The target is a carboxypeptidase regulatory-like domain-containing protein from Halococcus.

Target sequence: MVLIIGHTAAADVAVSPTSKEAPVSDHPGQRSLDVEVSSDGEALDNTAVTIINDKTKDQVFSGFTDSAGQVNVTLPQGKYTVVAQGKSKQTNLNKDQTVGFELNGDERPKG

Starting minibinder sequence: QEEEEYEFDFDFESEEEAEEFLQNLRKMMETMAAEMNERLRAAEAQGASASEVRRLRRRFRRQFRANAQMIRAWREREEAKRAA

Predicted complex (target, then binder):
């Protein structure tokens, strides 16, 4: 019952952060990148999305849009190319960004 | 904002860097195909009808082809730049 008696918790007190991981203030290098895919104002699920870091040329994400037509990722600041549906768009993730693919917006709808 | 048909316009310092990028794009296509096949298999396992699976496969094939064509067009544009 006395699991939280102080001398038993001495290991918790002796644990100090030894890595450079600052659990409170270590968000400044990460940004949210939201990718949205739609057609005629309707979200498109099951759309493959790939994200490439423009500096390293590495693929940093591969996945599919959800039922809301979205992919949400957190990435370091930098320039990225987002690929979907045979199209690509470049974004500078110096702040949280949204990249949208509106298929009928590229082509005027008939009617 | 210009046309997005051929937006992969990376400047490479060497032929080796360009080849590495192309190989990474091929890996992208392999990963995409594997994930698409996995989703088709999962749909079948969950009892999707044959027509539902065929429709999803058609959607995936169109996306895969469109992405492959984009990569091919980028490669052709890069070759044209070097030939000029």
């Amino acid at each position: 019952m006395v699991l939280i008696i102080g001398h038993t918790a001495a290991a918790d007190v002796a644990v100090s952060p030894t890595s450079k991981e600052a659990p409170v203030s270590d968000h400044p290098g990460q940004r949210s990148l939201d990718v949205e895919v739609s057609s005629d104002g309707e979200a498109l699920d099951n759309t493959a999305v790939t994200i490439i870091n423009d500096k390293t040329k590495d693929q940093v994400f591969s996945g599919f849009t959800d039922s809301a037509g979205q992919v949400n990722v957190t990435l370091p600041q930098g320039k990225y190319t987002v690929v979907a549906q045979g199209k690509s768009k470049q974004t500078n993730l110096n702040k949280d960004q949204t990249v949208g693919f509106e298929l009928n917006g590229d082509e005027r709808p008939k009617g | 904002q210009e046309e997005e048909e051929y937006e992969f316009d990376f400047d490479f310092e060497s032929e080796e860097e360009a080849e590495e990028f192309l190989q990474n794009l091929r890996k992208m296509m392999e990963t995409m195909a594997a994930e698409m096949n996995e989703r088709l298999r999962a749909a079948e396992a969950q009892g999707a009808s044959a027509s539902e699976v065929r429709r999803l496969r058609r959607r995936f094939r169109r996306q895969f082809r469109a992405n492959a064509q984009m990569i091919r067009a980028w490669r052709e544009r890069e070759e044209a730049k070097r030939a000029a």

All structures and binding outcomes described here are computed predictions, not measurements.

## Step 1: Position 21

What does F21Y do in the binder's first helix, where F21 rests against target I52 and K57?

Computed binding is essentially unchanged, so the starting design remains the reference, the best design so far. Tyrosine touches the same residues, and its added hydroxyl seems to contribute little.

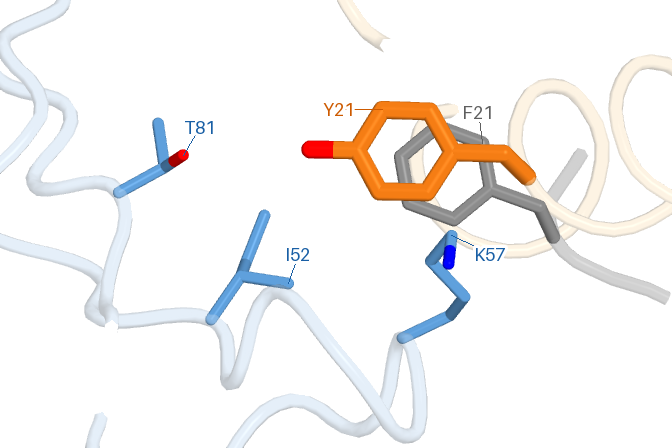
F21Y near target I52, K57 and T81, with the old side chain gray, the new one orange and target residues blue. Each close-up shows one of several predicted models, with close polar atoms joined by dashes; the text counts only contacts that most of the models share.

## Step 2: Positions 39 and 63

What happens with R39N and Q63W? Binder R39, in the first helix, hydrogen-bonds to target N46 and leans on F64. Q63, in the second, hydrogen-bonds to the target backbone at N46 and A48 and touches T47.

The pair is predicted to be damaging and is dropped. N39 keeps the bond to N46 but loses F64. W63 trades glutamine's bonds for ones to target T50 and the V83 backbone, and the binder shifts, pulling its L56 and F60 off N46. The bulky ring may force this move, though either substitution could be responsible.

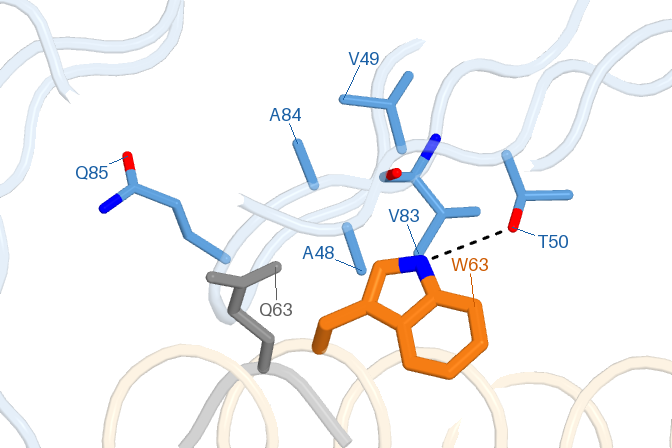
Q63W near target A48, T50 and V83, with the old binder overlaid on the new pose.

## Step 3: Position 21

How does F21M compare with the phenylalanine lying against target I52 and K57?

Computed binding goes up, and this design becomes the reference. Methionine keeps both partners, while binder E20 and N24 now settle against target K57, and binder F10 against T81. A flexible hydrophobic chain may let its neighbors fit more closely than either aromatic ring does.

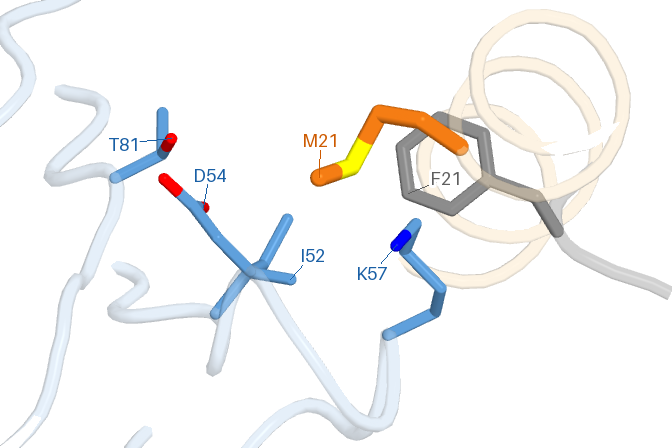
F21M among target I52, D54, K57 and T81.

## Step 4: Positions 20 and 59

What follows from E20V and R59E? Binder E20, in the first helix, touches target K57. R59, in the second, forms a salt bridge and a backbone hydrogen bond with target D45 and touches N46.

The pair is predicted to be tolerated, without displacing the reference. V20 still meets K57, whereas E59 gives up arginine's contacts and only grazes target Q85. The salt bridge therefore appears dispensable.

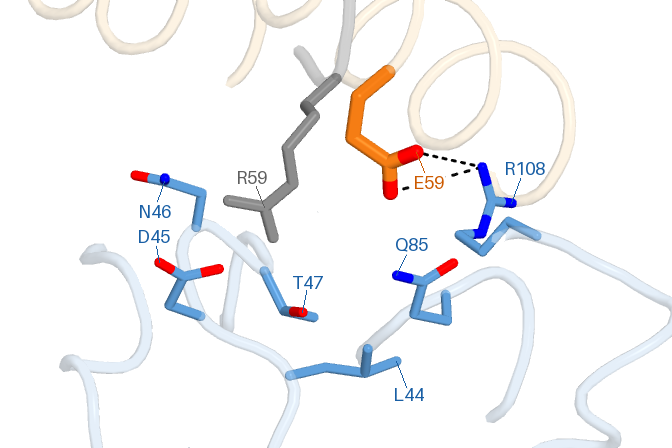
R59E near target D45, N46 and Q85.

## Step 5: Positions 35 and 62

What do E35L and R62Y bring? Binder E35, in the first helix, hydrogen-bonds to target S62 and lies against S62 and F64. R62, in the second, hardly reaches target G111.

The pair is predicted to stabilize the complex, and both substitutions enter the reference. L35 covers S62 and F64, Y62 lies against target Q85 and E107, and binder R58 gains a salt bridge to E107. Leucine plausibly suits the aromatic F64 better than a charged group, and tyrosine adds contact surface, but their shares cannot be separated.

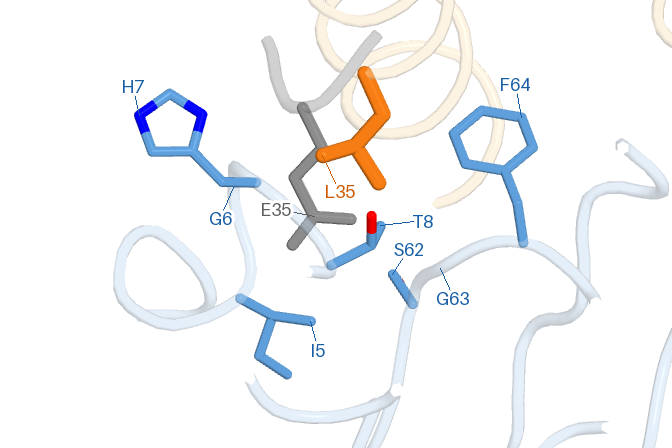
E35L beside target S62, G63 and F64.

## Step 6: Position 51

Does S51A matter, at a site in the binder's second helix with no lasting target contact?

Computed binding holds level, and the reference stays. Alanine makes no contact either. The salt bridge from binder R58 to target E107 disappears, suggesting that it contributes little.

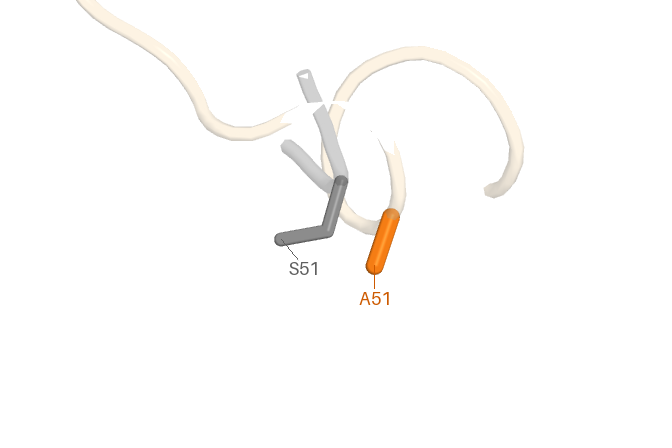
S51A, with no target residue close enough to draw.

## Step 7: Positions 8 and 67

What is the effect of F8I and N67D? Binder F8, in the N-terminal loop, has no steady partner in the current reference. N67, in the second helix, touches target Q85 and hydrogen-bonds to the backbone of Q85 and G86.

By the model, this design is about as likely to bind, and it is set aside. I8 reaches target K89 and Q90 without evident benefit. D67 preserves asparagine's contacts, probably because the two have such similar shapes.

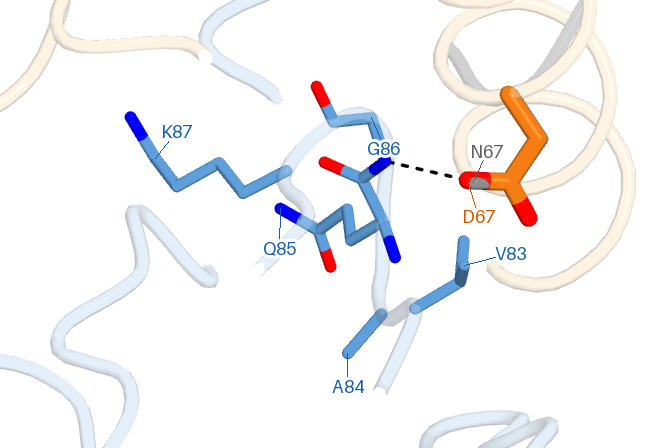
N67D beside target Q85, G86 and K87.

## Step 8: Positions 63 and 70

How does the binder's second helix respond to Q63D and M70F? Q63 bonds to the target backbone at N46 and A48 and touches T47 and Q85. M70 lies on target V83, G86 and K87.

Computed binding goes down sharply, and neither substitution is kept. D63 bonds to the A48 backbone and to Q85 but loses N46 and T47. F70 exchanges K87 for S88. Aspartate is shorter than glutamine and cannot donate hydrogen bonds when charged, which may explain the loss, although the rigid F70 could also contribute.

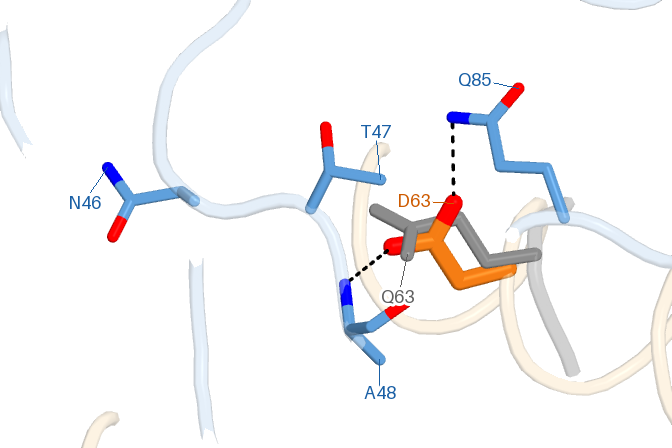
Q63D near target N46, T47, A48 and Q85.

## Step 9: Positions 8 and 46

What comes of F8I and Q46S, when neither the binder's loop residue F8 nor Q46 in its first helix holds a steady target contact?

Predicted binding barely moves, leaving the reference in place. I8 only brushes target S88, K89 and Q90, and S46 finds no partner, so both seem peripheral.

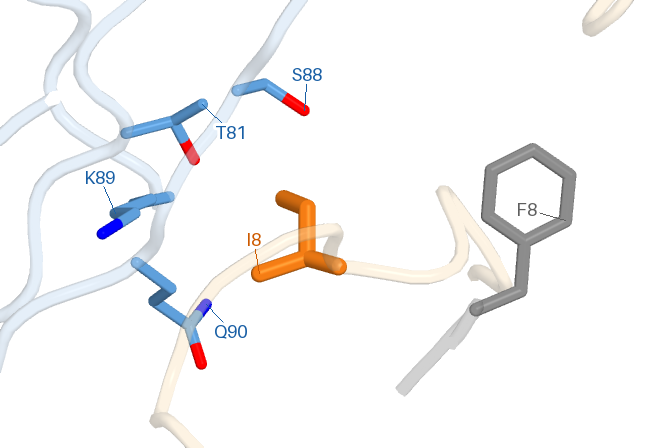
F8I near target S88, K89 and Q90, with the old binder overlaid on the new pose.

## Step 10: Positions 11 and 24

What do D11E and N24A change? Binder D11, in the loop, has no steady partner. N24, in the first helix, touches target K57 and hydrogen-bonds to its backbone, while its own backbone bonds to target Q59.

The pair is predicted to be advantageous and is carried into the reference. E11 stays clear of the target, and A24 only skims I52 and K57. Binder T31 gains a hydrogen bond to target Q59, while the R58 bridge to target E107 is lost. These contacts do not readily explain the gain. Alanine may favor the helix or ease its approach, but neither substitution is tested alone.

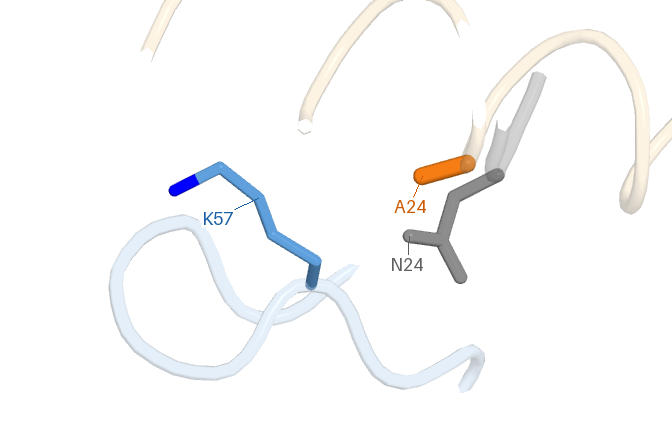
N24A next to target K57.

## Step 11: Position 5

Does E5Q make a difference in the binder's loop, where E5 only grazes target K87?

The substitution is predicted to be neutral and is not adopted. Q5 has no steady contact, though binder F10 now touches target S88. The negative charge appears unimportant here.

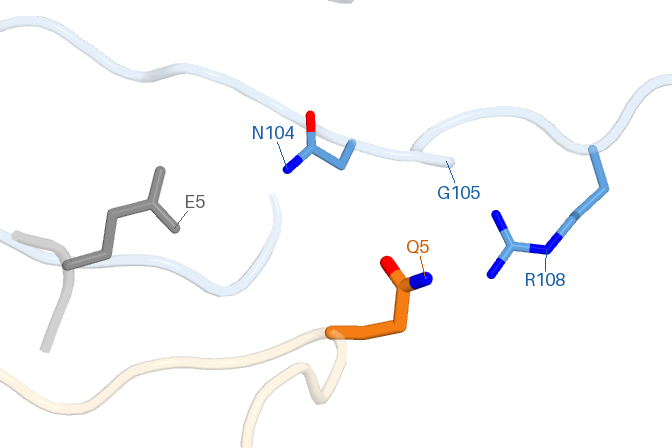
E5Q near target N104, G105 and R108, with the old binder overlaid on the new pose.

## Step 12: Positions 39 and 62

How do R39K and Y62W fare? Binder R39 bonds to target N46 and leans on F64, while Y62 rests on target Q85.

Computed binding stays about the same, as does the reference. K39 loses the hydrogen bond but keeps F64, and W62 moves to target P109. A long chain against F64 may matter more at position 39 than the bond, which would also fit step 2.

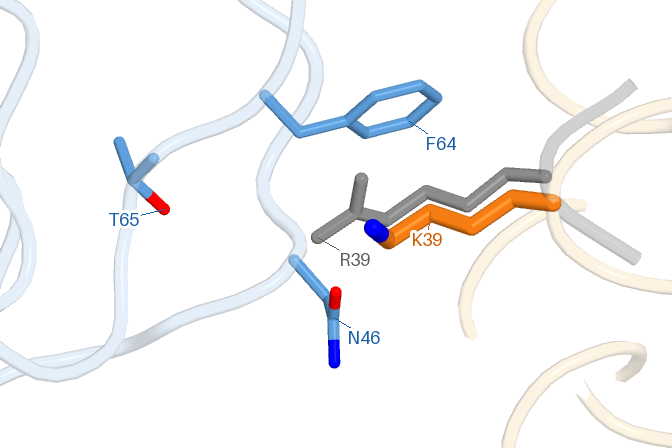
R39K near target N46, F64 and T65.

## Step 13: Positions 60 and 62

What about F60Y and Y62H in the binder's second helix? F60 lies against target N46 and F64, and Y62 against Q85.

The model finds this pair tolerated, with no gain to carry forward. Y60 keeps F64 but leaves N46. H62 hydrogen-bonds to target Q85 and the D106 backbone. Position 62 seems to accept different rings, each finding its own contacts.

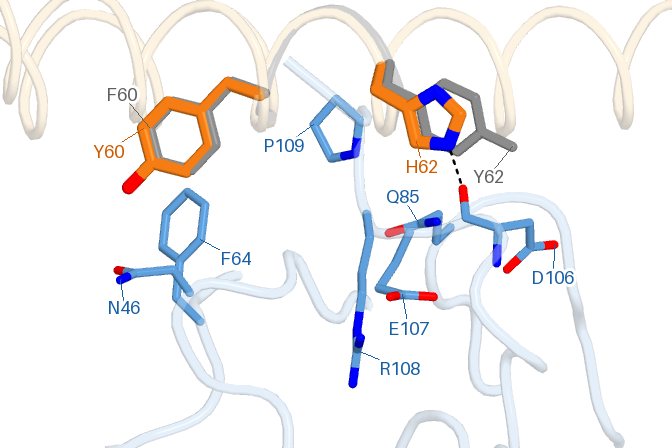
Y62H and F60Y near target N46, F64, Q85 and D106.

## Step 14: Positions 23 and 27

What do Q23R and K27R do in the binder's first helix? Q23 has no steady partner, and K27 bonds through its own backbone to target Q59.

There is no clear change in computed binding, so the reference stands. R23 finds no partner, and R27 keeps the bond, as expected for a contact made by the backbone.

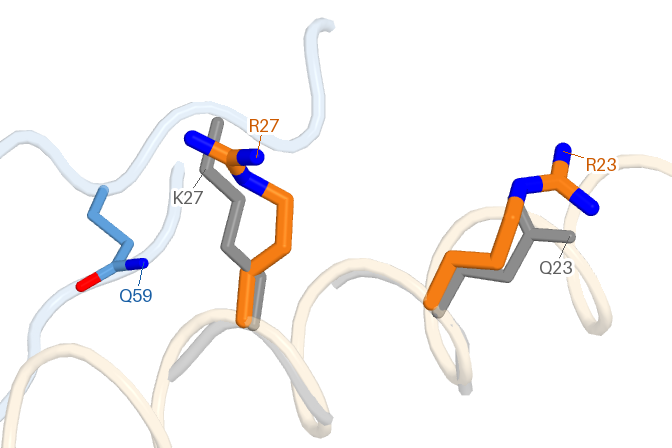
K27R and Q23R, shown with target Q59.

## Step 15: Positions 2 and 55

Do E2R and R55L alter the picture? Binder E2, in the loop, scarcely touches target G100, and R55, in the second helix, makes no lasting contact.

The complex is predicted to be about as stable, and the pair is set aside. Neither new side chain engages the target, which probably explains why their charge matters so little.

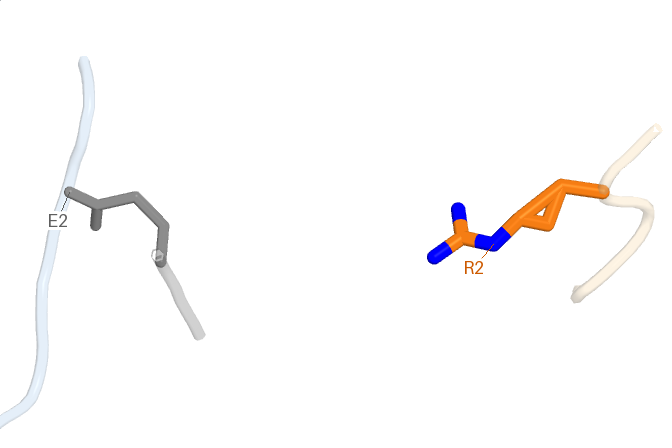
E2R, with the old binder overlaid on the new pose and no target residue close enough to draw.

## Step 16: Positions 2 and 8

What results from combining E2R with F8L? In the binder's loop, E2 just reaches target G100, and F8 has no steady partner.

Computed binding is level again, and the reference is retained. Neither R2 nor L8 holds a contact, suggesting that these positions offer little grip.

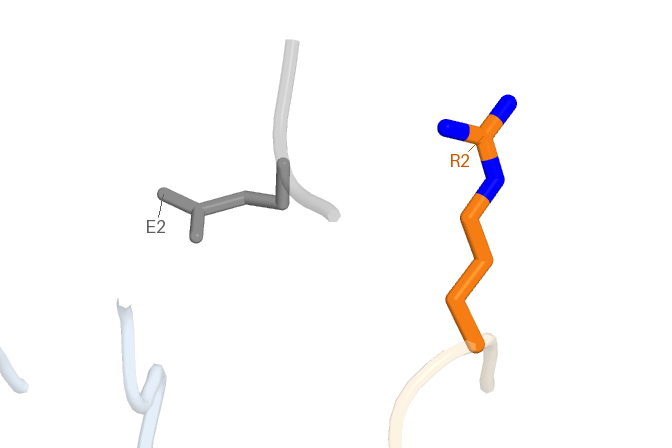
E2R, with no target residue near enough to show and the old binder overlaid on the new pose.

## Step 17: Positions 5 and 32

What happens with E5W and M32R? Binder E5 grazes target K87, and M32, in the first helix, sits against target A48.

By the model, this design is less likely to bind, and it is dropped. W5 reaches target R108. R32 still touches A48 and adds hydrogen bonds to target T50 and the backbone of A48 and V83. Burying a charge in this partly hydrophobic patch may cost more than the bonds return, though W5 could share the blame.

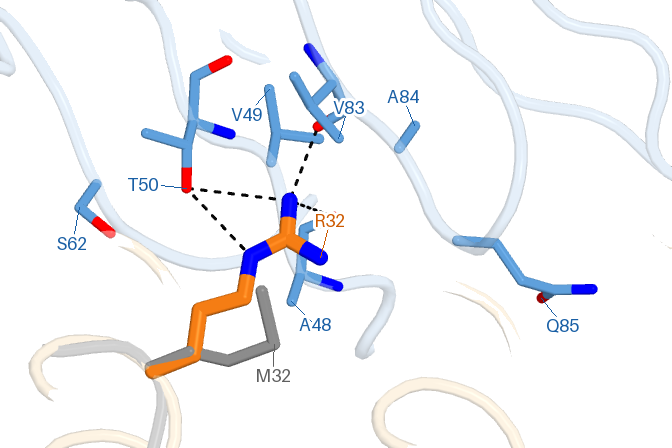
M32R among target A48, T50 and V83.

## What the predictions favor

The best design comes from step 10 and carries D11E, F21M, N24A, E35L and R62Y. Its computed binding is far better than the start's, and its interface is predicted with confidence.

Final sequence: QEEEEYEFDFEFESEEEAEEMLQALRKMMETMAALMNERLRAAEAQGASASEVRRLRRRFRYQFRANAQMIRAWREREEAKRAA

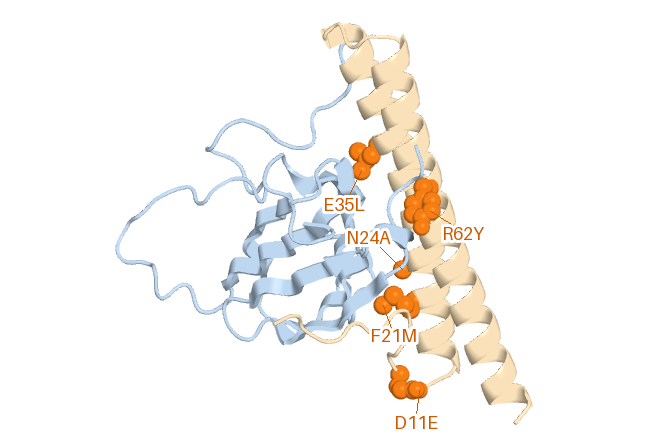
The whole final complex, with the target pale blue, the binder pale orange and side chains that differ from the start as orange spheres.

The predictions favor hydrophobic side chains over the target's strands. Binder M21 meets target I52, D54 and K57, and does better than either ring tried. Binder M28 covers target T50 and V83, M32 covers A48, and M70 lies on V83, G86 and K87. Binder L35, M36, F60 and the long chain of R39 gather around target F64.

Polar residues complete the modelled interface. Binder Q63 bonds to the target backbone at N46 and A48, and N67 does so at Q85 and G86, where aspartate also serves. The best design has a small residue at binder position 24 and a ring at 62, although each arrives alongside another substitution.

The predictions argue against replacing binder Q63 with a bulky or a short acidic residue, or putting arginine at 32, with the caveat that these too are tested only in pairs. They offer little reward for the loop changes tried at binder positions 2, 5 and 8, or for keeping salt bridges to target D45 and E107.